# Nanobody mutations against a Flavobacterium arginyl-tRNA synthetase

Target, arginyl-tRNA synthetase from Flavobacterium (possibly a single domain): MLFNTTYVDNAITREINTLLGKPYSFLKAIQLKGTGSHRMMIEEVSPHFRNVLNTNSDINYANIELRPKGIILHINKGLQNYSWIIPYFKLALFQSETLSIHADGMFIKFRNNQYVRKNYSFLAKILRLKEQFIQSDYVNISNT

Starting nanobody, numbered sequentially along the chain: EVQLVESGGGLVQAGGSLRLSCVASGITLSGSFLAWYRQPPGNERDWVATIIDDYTEYADSVKGRFTVSRDNAKNTLYLQMNSLEPEDTATYYCWDYNNKIWGQGTLVTVSS

The predicted pose of the binder on its target:
Amino acid sequence: MLFNTTYVDNAITREINTLLGKPYSFLKAIQLKGTGSHRMMIEEVSPHFRNVLNTNSDINYANIELRPKGIILHINKGLQNYSWIIPYFKLALFQSETLSIHADGMFIKFRNNQYVRKNYSFLAKILRLKEQFIQSDYVNISNT
Amino acid sequence: EVQLVESGGGLVQAGGSLRLSCVASGITLSGSFLAWYRQPPGNERDWVATIIDDYTEYADSVKGRFTVSRDNAKNTLYLQMNSLEPEDTATYYCWDYNNKIWGQGTLVTVSS
Repeated sequence: MLFNTTYVDNAITREINTLLGKPYSFLKAIQLKGTGSHRMMIEEVSPHFRNVLNTNSDINYANIELRPKGIILHINKGLQNYSWIIPYFKLALFQSETLSIHADGMFIKFRNNQYVRKNYSFLAKILRLKEQFIQSDYVNISNT
Repeated sequence: EVQLVESGGGLVQAGGSLRLSCVASGITLSGSFLAWYRQPPGNERDWVATIIDDYTEYADSVKGRFTVSRDNAKNTLYLQMNSLEPEDTATYYCWDYNNKIWGQGTLVTVSS
């Protein structure tokens, strides 16, 4: 689910919090050693993003924010900001020639450079948190 | 068809070394996000190490003693374990985050 988040909108904020949980507290963010990634350069996007991103003229950037139930990919296009909301059970990460993030048949690929490499520890953290979340959610579903 | 098979576990005295192997079949490891986990007897499964491309990261309890590596030609993930201690006793599993598959596990027992 993609939102225009250029300006604060309480209805959008509530929907994001419902889907992914509220932002981590300051103390939890310290325990996690940060909840935001470094920015990465967008190289390619799936057709769904075509009307939002212009990959032919300007370099667009994105960074990842951790939430309790998934991630937010924050996308900067000039003066506009968009937020791609991805619950953990929909999230797939691939690192071949490029880092790519996939959900719901959509994807964003990042230029393979030092900015992706600077994020490897953050990506590892996402994967560990995803595994912990899915295991915990499975146990809760089976309790009846 | 798709599987990960761990090996190299066994009984070793404290201070000793072991090298664990995880051989993949039906999938290619070279582009995957890979990890080692361990499950001590009667305890939950704990993260040990992660490898992404040439980046490695370790749990604090094993940093400086364990080294994760991979041989793409052999489609194999390794864990070199040095200076082993009794608290390292566990069943060790390799994990492929992309394919969401665990190995069968290999038991490591460290005697004092």

All structures and binding outcomes here are computed predictions, untested by experiment.

## F to H at position 33 and N to T at position 98

The nanobody's F33, in CDR1, lay against target L93, Q95 and L127, while N98, in CDR3, grazed target L93 and F94. The variant scored far below the starting design and was dropped. H33 kept the same neighbours, and T98 rested on target F94. A polar ring may have suited the leucines poorly, though neither mutation was tested alone.

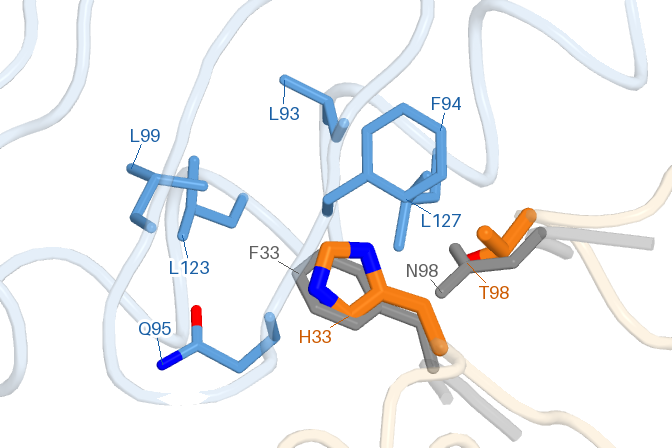
F to H at 33 and N to T at 98 near target L93, F94, Q95 and L127, with old side chains gray, new ones orange and target residues blue. In every panel, a dashed line is a polar contact in that particular model; the discussion ignores those that don't recur across predictions.

## G to Y at position 31 and F to S at position 33

In CDR1, G31 only brushed target Q95, whereas F33 met L93, Q95 and L127. The pair was predicted to be neutral, so the starting design remained. S33 made little contact, but Y31 reached target S96 and E97, and the nanobody's I52 and N98 gained contacts. These gains may have offset the loss of the phenyl ring.

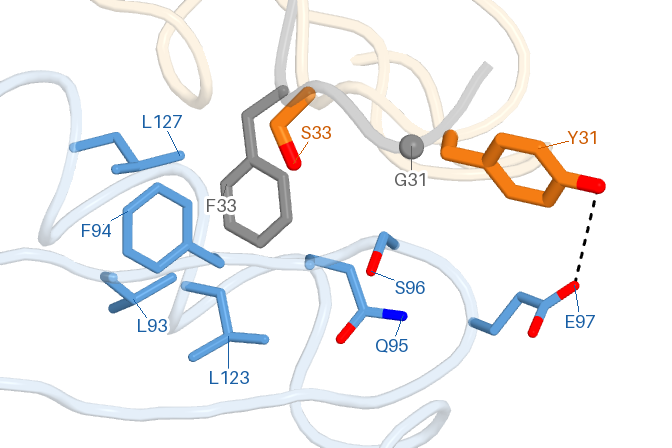
G to Y at 31 and F to S at 33, with target L93, Q95, S96, E97 and L127.

## G to W at position 31 and S to T at position 32

G31 had no side chain to offer nearby target Q95, and S32 had no lasting contact. This variant was superior by the score and became the working design. W31 lay against target loop residue S96, while T32 remained unengaged. Elsewhere, the nanobody's I52 reached target L123, N98 reached A92, and K100 hydrogen-bonded to the F89 backbone. The indole probably extended the interface, although T32 could have helped shape CDR1.

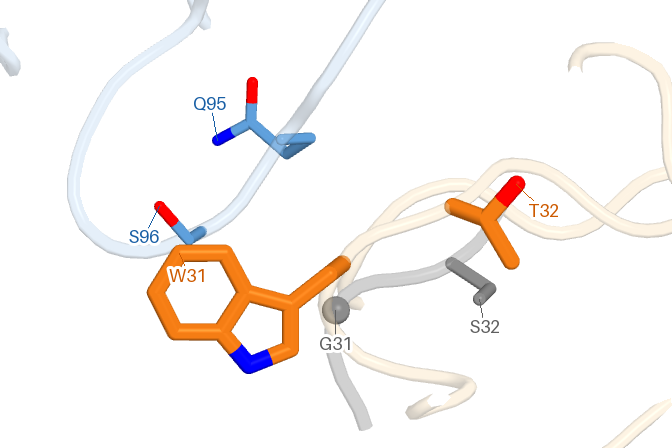
G to W at 31 and S to T at 32, beside target Q95 and S96.

## N to S at position 98 and K to S at position 100

In the working design's CDR3, N98 touched target A92 and F94 and hydrogen-bonded to the L93 backbone. K100 bonded to the target's F89 backbone and lay against I134. The mutations were predicted to be beneficial, and both were carried forward.

S98 preserved the backbone bond and the F94 contact, while S100 only grazed target K130. The starting design had placed K100 close to that lysine, so relief of charge repulsion is plausible, but the two serines' contributions could not be separated.

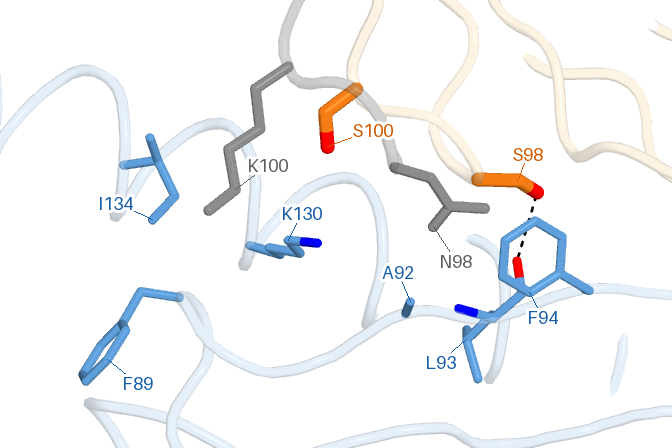
N to S at 98 and K to S at 100, with target F89, L93, F94, K130 and I134.

## D to E at position 54

D54, in CDR2, made only glancing contact with target Y120. The score was essentially unchanged, and the mutation was not kept. E54 skimmed target R117 and Y120 without forming a salt bridge, so the longer acid apparently added little.

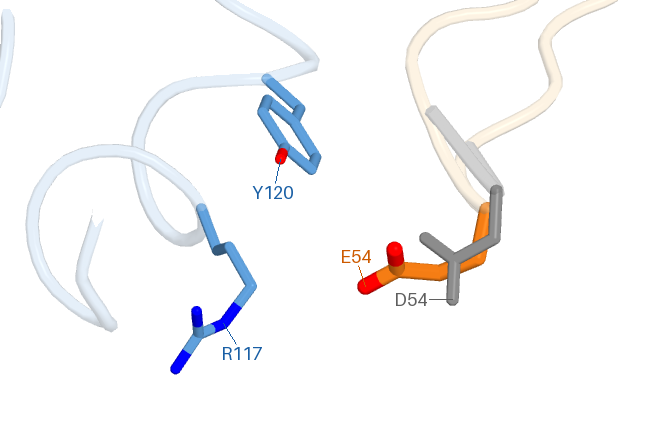
D to E at 54, near target R117 and Y120.

## Y to R at position 97 and N to K at position 99

The CDR3 residue Y97 rested on L127 of the target helix, and N99 lightly touched target F94. By the model, this variant was far less likely to bind, and it was discarded. It could not be placed reliably on the target, leaving its contacts unknown. Losing an aromatic ring and adding positive charge near target K130 were both possible causes.

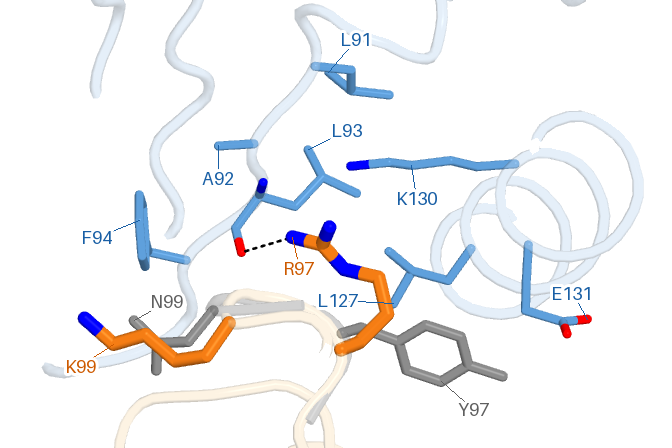
Y to R at 97 and N to K at 99, with target F94, L127, K130 and E131.

## Y to F at position 55 and S to D at position 100

Y55, in CDR2, covered target Y120 and S121, while S100 sat just within reach of K130. The variant scored level with the working design and was set aside. F55 kept the tyrosine's contacts, suggesting that the hydroxyl was dispensable, and D100 found no steady partner. The nanobody's E57 gained a hydrogen bond to target S121, but W31 lost a backbone bond to Q95.

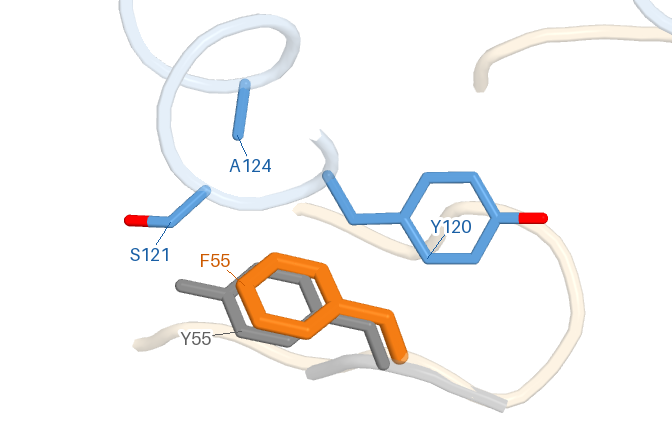
Y to F at 55, against target Y120, S121 and A124.

## E to W at position 57

E57, in CDR2, formed a salt bridge with target R128. Replacing it was predicted to be neutral, and the glutamate stayed. W57 spread over target Y120, S121 and A124, while the nanobody's D53 lost its hydrogen bond to Y120 and Y55 left S121. New packing seemed roughly to repay the lost interactions.

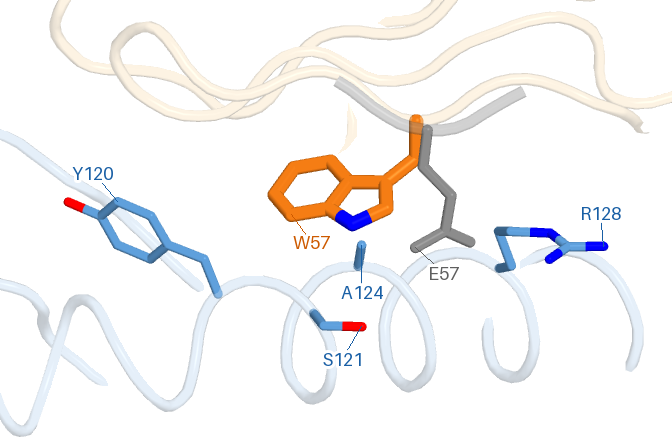
E to W at 57, with target Y120, S121, A124 and R128.

## I to L at position 52

I52, in CDR2, nestled against Y120, L123 and A124 of the target helix. The leucine variant was inferior by the score and was not adopted. L52 retained only Y120. Because the two side chains are similar in size and hydrophobicity, the position of the branch probably determined the fit.

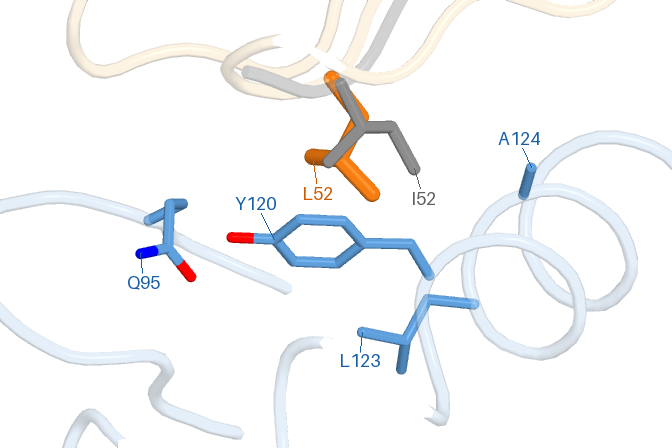
I to L at 52, among target Q95, Y120, L123 and A124.

## F to I at position 33

In the working design, F33 contacted target L93, F94, Q95, L99 and L127. This mutation was expected to help, and it was carried forward. I33 touched only L93, Q95 and L127, while the nanobody's I52 gained contact with Q95. A compact hydrophobic group may have let the surfaces settle together more comfortably, despite reaching fewer residues.

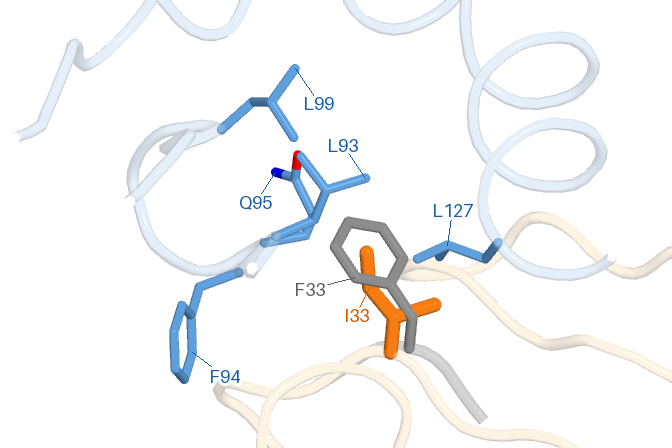
F to I at 33, facing target L93, F94, Q95, L99 and L127.

## I to L at position 52 and D to N at position 53

I52 now met target Q95, Y120, L123 and A124, and its neighbour D53 leaned on Y120. The variant scored below the working design, which was retained. N53 hydrogen-bonded to target Y120, but L52 lost A124, as it had before. That repeated loss pointed to the leucine as the likely cause.

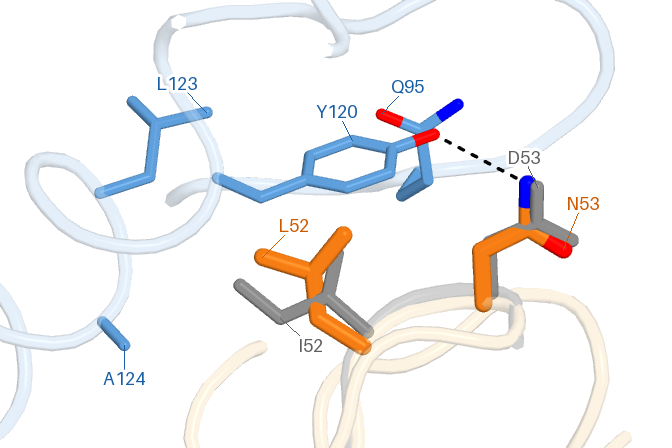
I to L at 52 and D to N at 53, with target Q95, Y120, L123 and A124.

## D to E at position 54

In the working design containing I33, D54 had no persistent target contact. Glutamate was expected neither to help nor to hurt and was not kept. E54 also made no steady contact, consistent with a position outside the core of the interface.

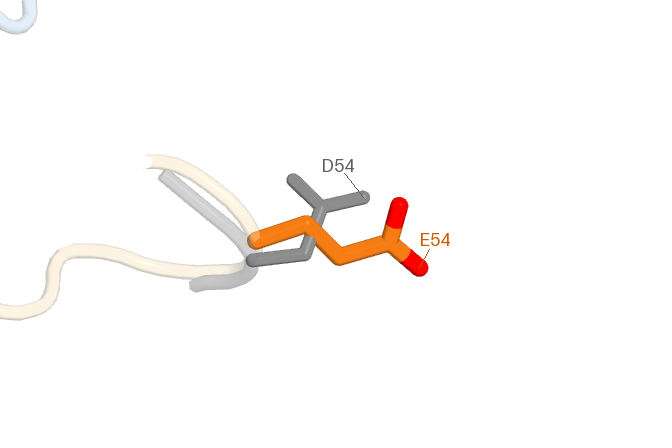
D to E at 54, with no target residue close enough to be drawn.

## D to N at position 53 and D to E at position 54

D53 lay against target Y120, while D54 was unengaged. Together the mutations left the score about the same, and neither was retained. N53 touched target Q95 and hydrogen-bonded to Y120, E54 brushed R117 and Y120, and the nanobody's N99 met F94. These contacts may have been too peripheral to matter.

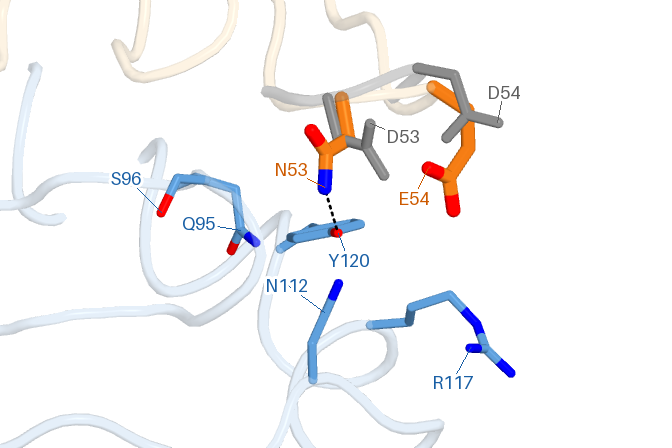
D to N at 53 and D to E at 54, near target Q95, R117 and Y120.

## D to N at position 53

D53 had target Y120 as its only partner. On its own, asparagine was predicted to be neutral, so the working design stood. N53 kept that contact and added a hydrogen bond to Y120, and the nanobody's N99 again met target F94. The charge at position 53 thus appeared unnecessary, which further implicated L52 in the earlier paired variant.

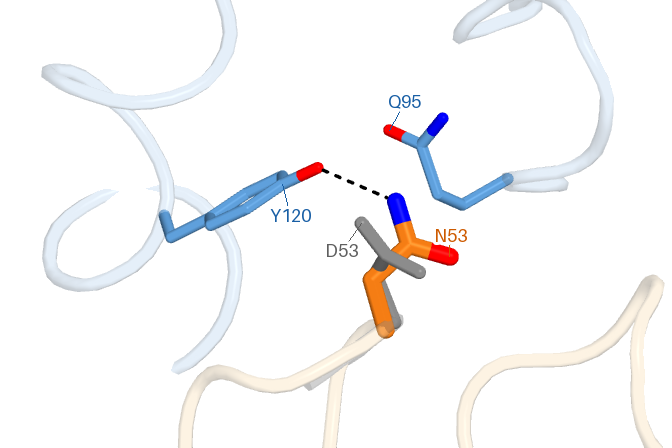
D to N at 53, beside target Q95 and Y120.

## I to W at position 33

I33 sat against target L93, Q95 and L127, where strand and helix meet. Tryptophan was predicted to be strongly deleterious, and the isoleucine stayed. W33 additionally reached target L99 and L123, but the nanobody's W31 lost its backbone bond to Q95 and I52 lost contact with the same residue. The bulky indole probably displaced its neighbours from the target strand.

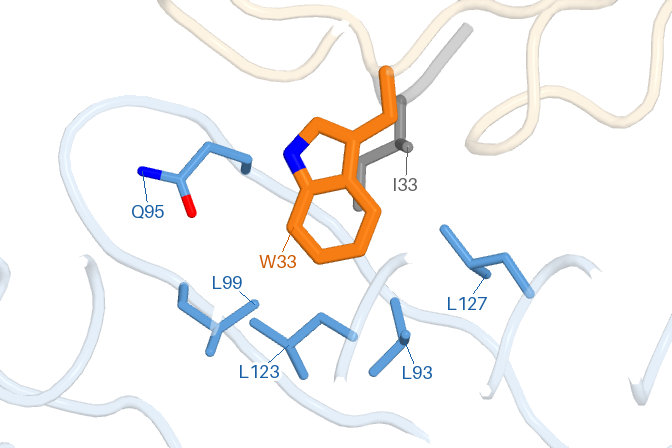
I to W at 33, among target L93, Q95, L99, L123 and L127.

## Y to R at position 55 and Y to N at position 97

Y55 lay over target Y120 and S121, and Y97 over L127. The variant was far inferior by the score and was dropped. R55 kept only Y120, and the nanobody's E57 lost its salt bridge to target R128. N97 still touched target L127 and hydrogen-bonded to the L93 backbone. That bond may have been a poor exchange for aromatic packing, though either mutation could have caused the decline.

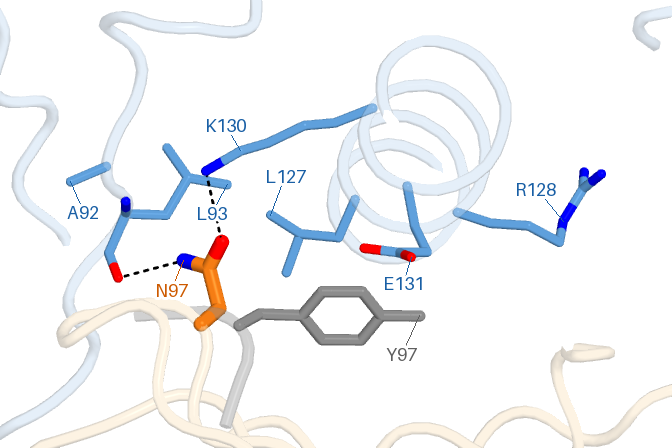
Y to N at 97, with target L93, L127, R128 and K130.

## Y to E at position 97

Y97 presented its ring to target L127. Glutamate was expected to hurt severely and was not adopted. E97 still touched L127 and even formed a salt bridge with target K130, but the nanobody's W31 lost its backbone bond to Q95. Arginine, asparagine and glutamate at position 97 had all accompanied large declines, suggesting that this site favoured a broad, largely nonpolar ring.

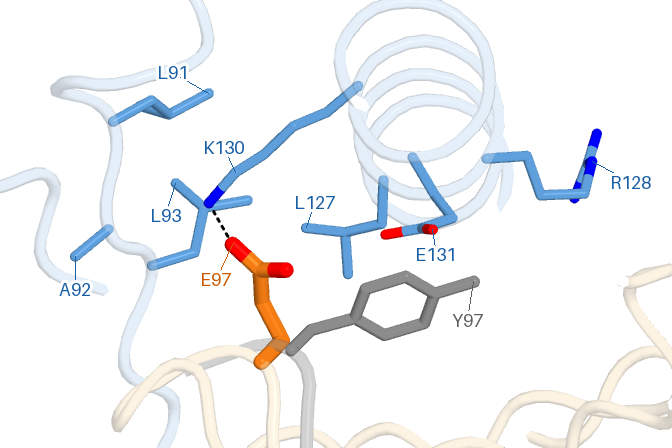
Y to E at 97, near target L93, L127, K130 and E131.

## The final design

The best design carried G to W at position 31, S to T at 32, F to I at 33, N to S at 98 and K to S at 100. It scored far above the starting nanobody, and its interface was predicted with confidence.

Final sequence: EVQLVESGGGLVQAGGSLRLSCVASGITLSWTILAWYRQPPGNERDWVATIIDDYTEYADSVKGRFTVSRDNAKNTLYLQMNSLEPEDTATYYCWDYSNSIWGQGTLVTVSS

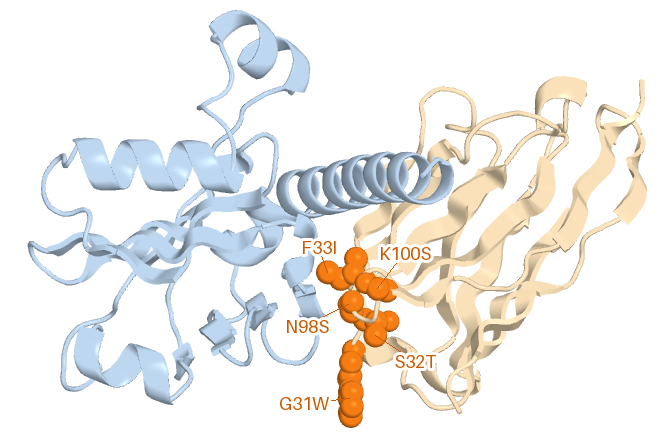
The final complex, with the target pale blue, the nanobody pale orange and side chains that differ from the start as orange spheres.

## What the target wants from a binder

The predictions favoured a binder spanning the target's A92 to Q95 strand and its helix from Y120 to E131. At the centre, they preferred a compact hydrophobic I33 against target L93, Q95 and L127, a beta-branched I52 against Y120, L123 and A124, and an aromatic Y97 over L127.

Along the strand, the favoured nanobody had a large W31 beside target S96, its backbone bonded to Q95, and a small S98 bonded to the L93 backbone. Position 100, near target K130, was small and uncharged, although these residues all arrived in paired mutations. Along the helix, either tyrosine or phenylalanine at 55 covered target Y120 and S121, while framework W47 met R128, and Y37 and W102 met E131. Positions 53 and 54 tolerated conservative changes, and 57 accepted either glutamate or tryptophan.

The predictions argued against tryptophan and possibly histidine at 33, leucine at 52, and charged or small polar residues at 97. Extra contacts, even a salt bridge, did not appear to compensate for disturbing the central packing.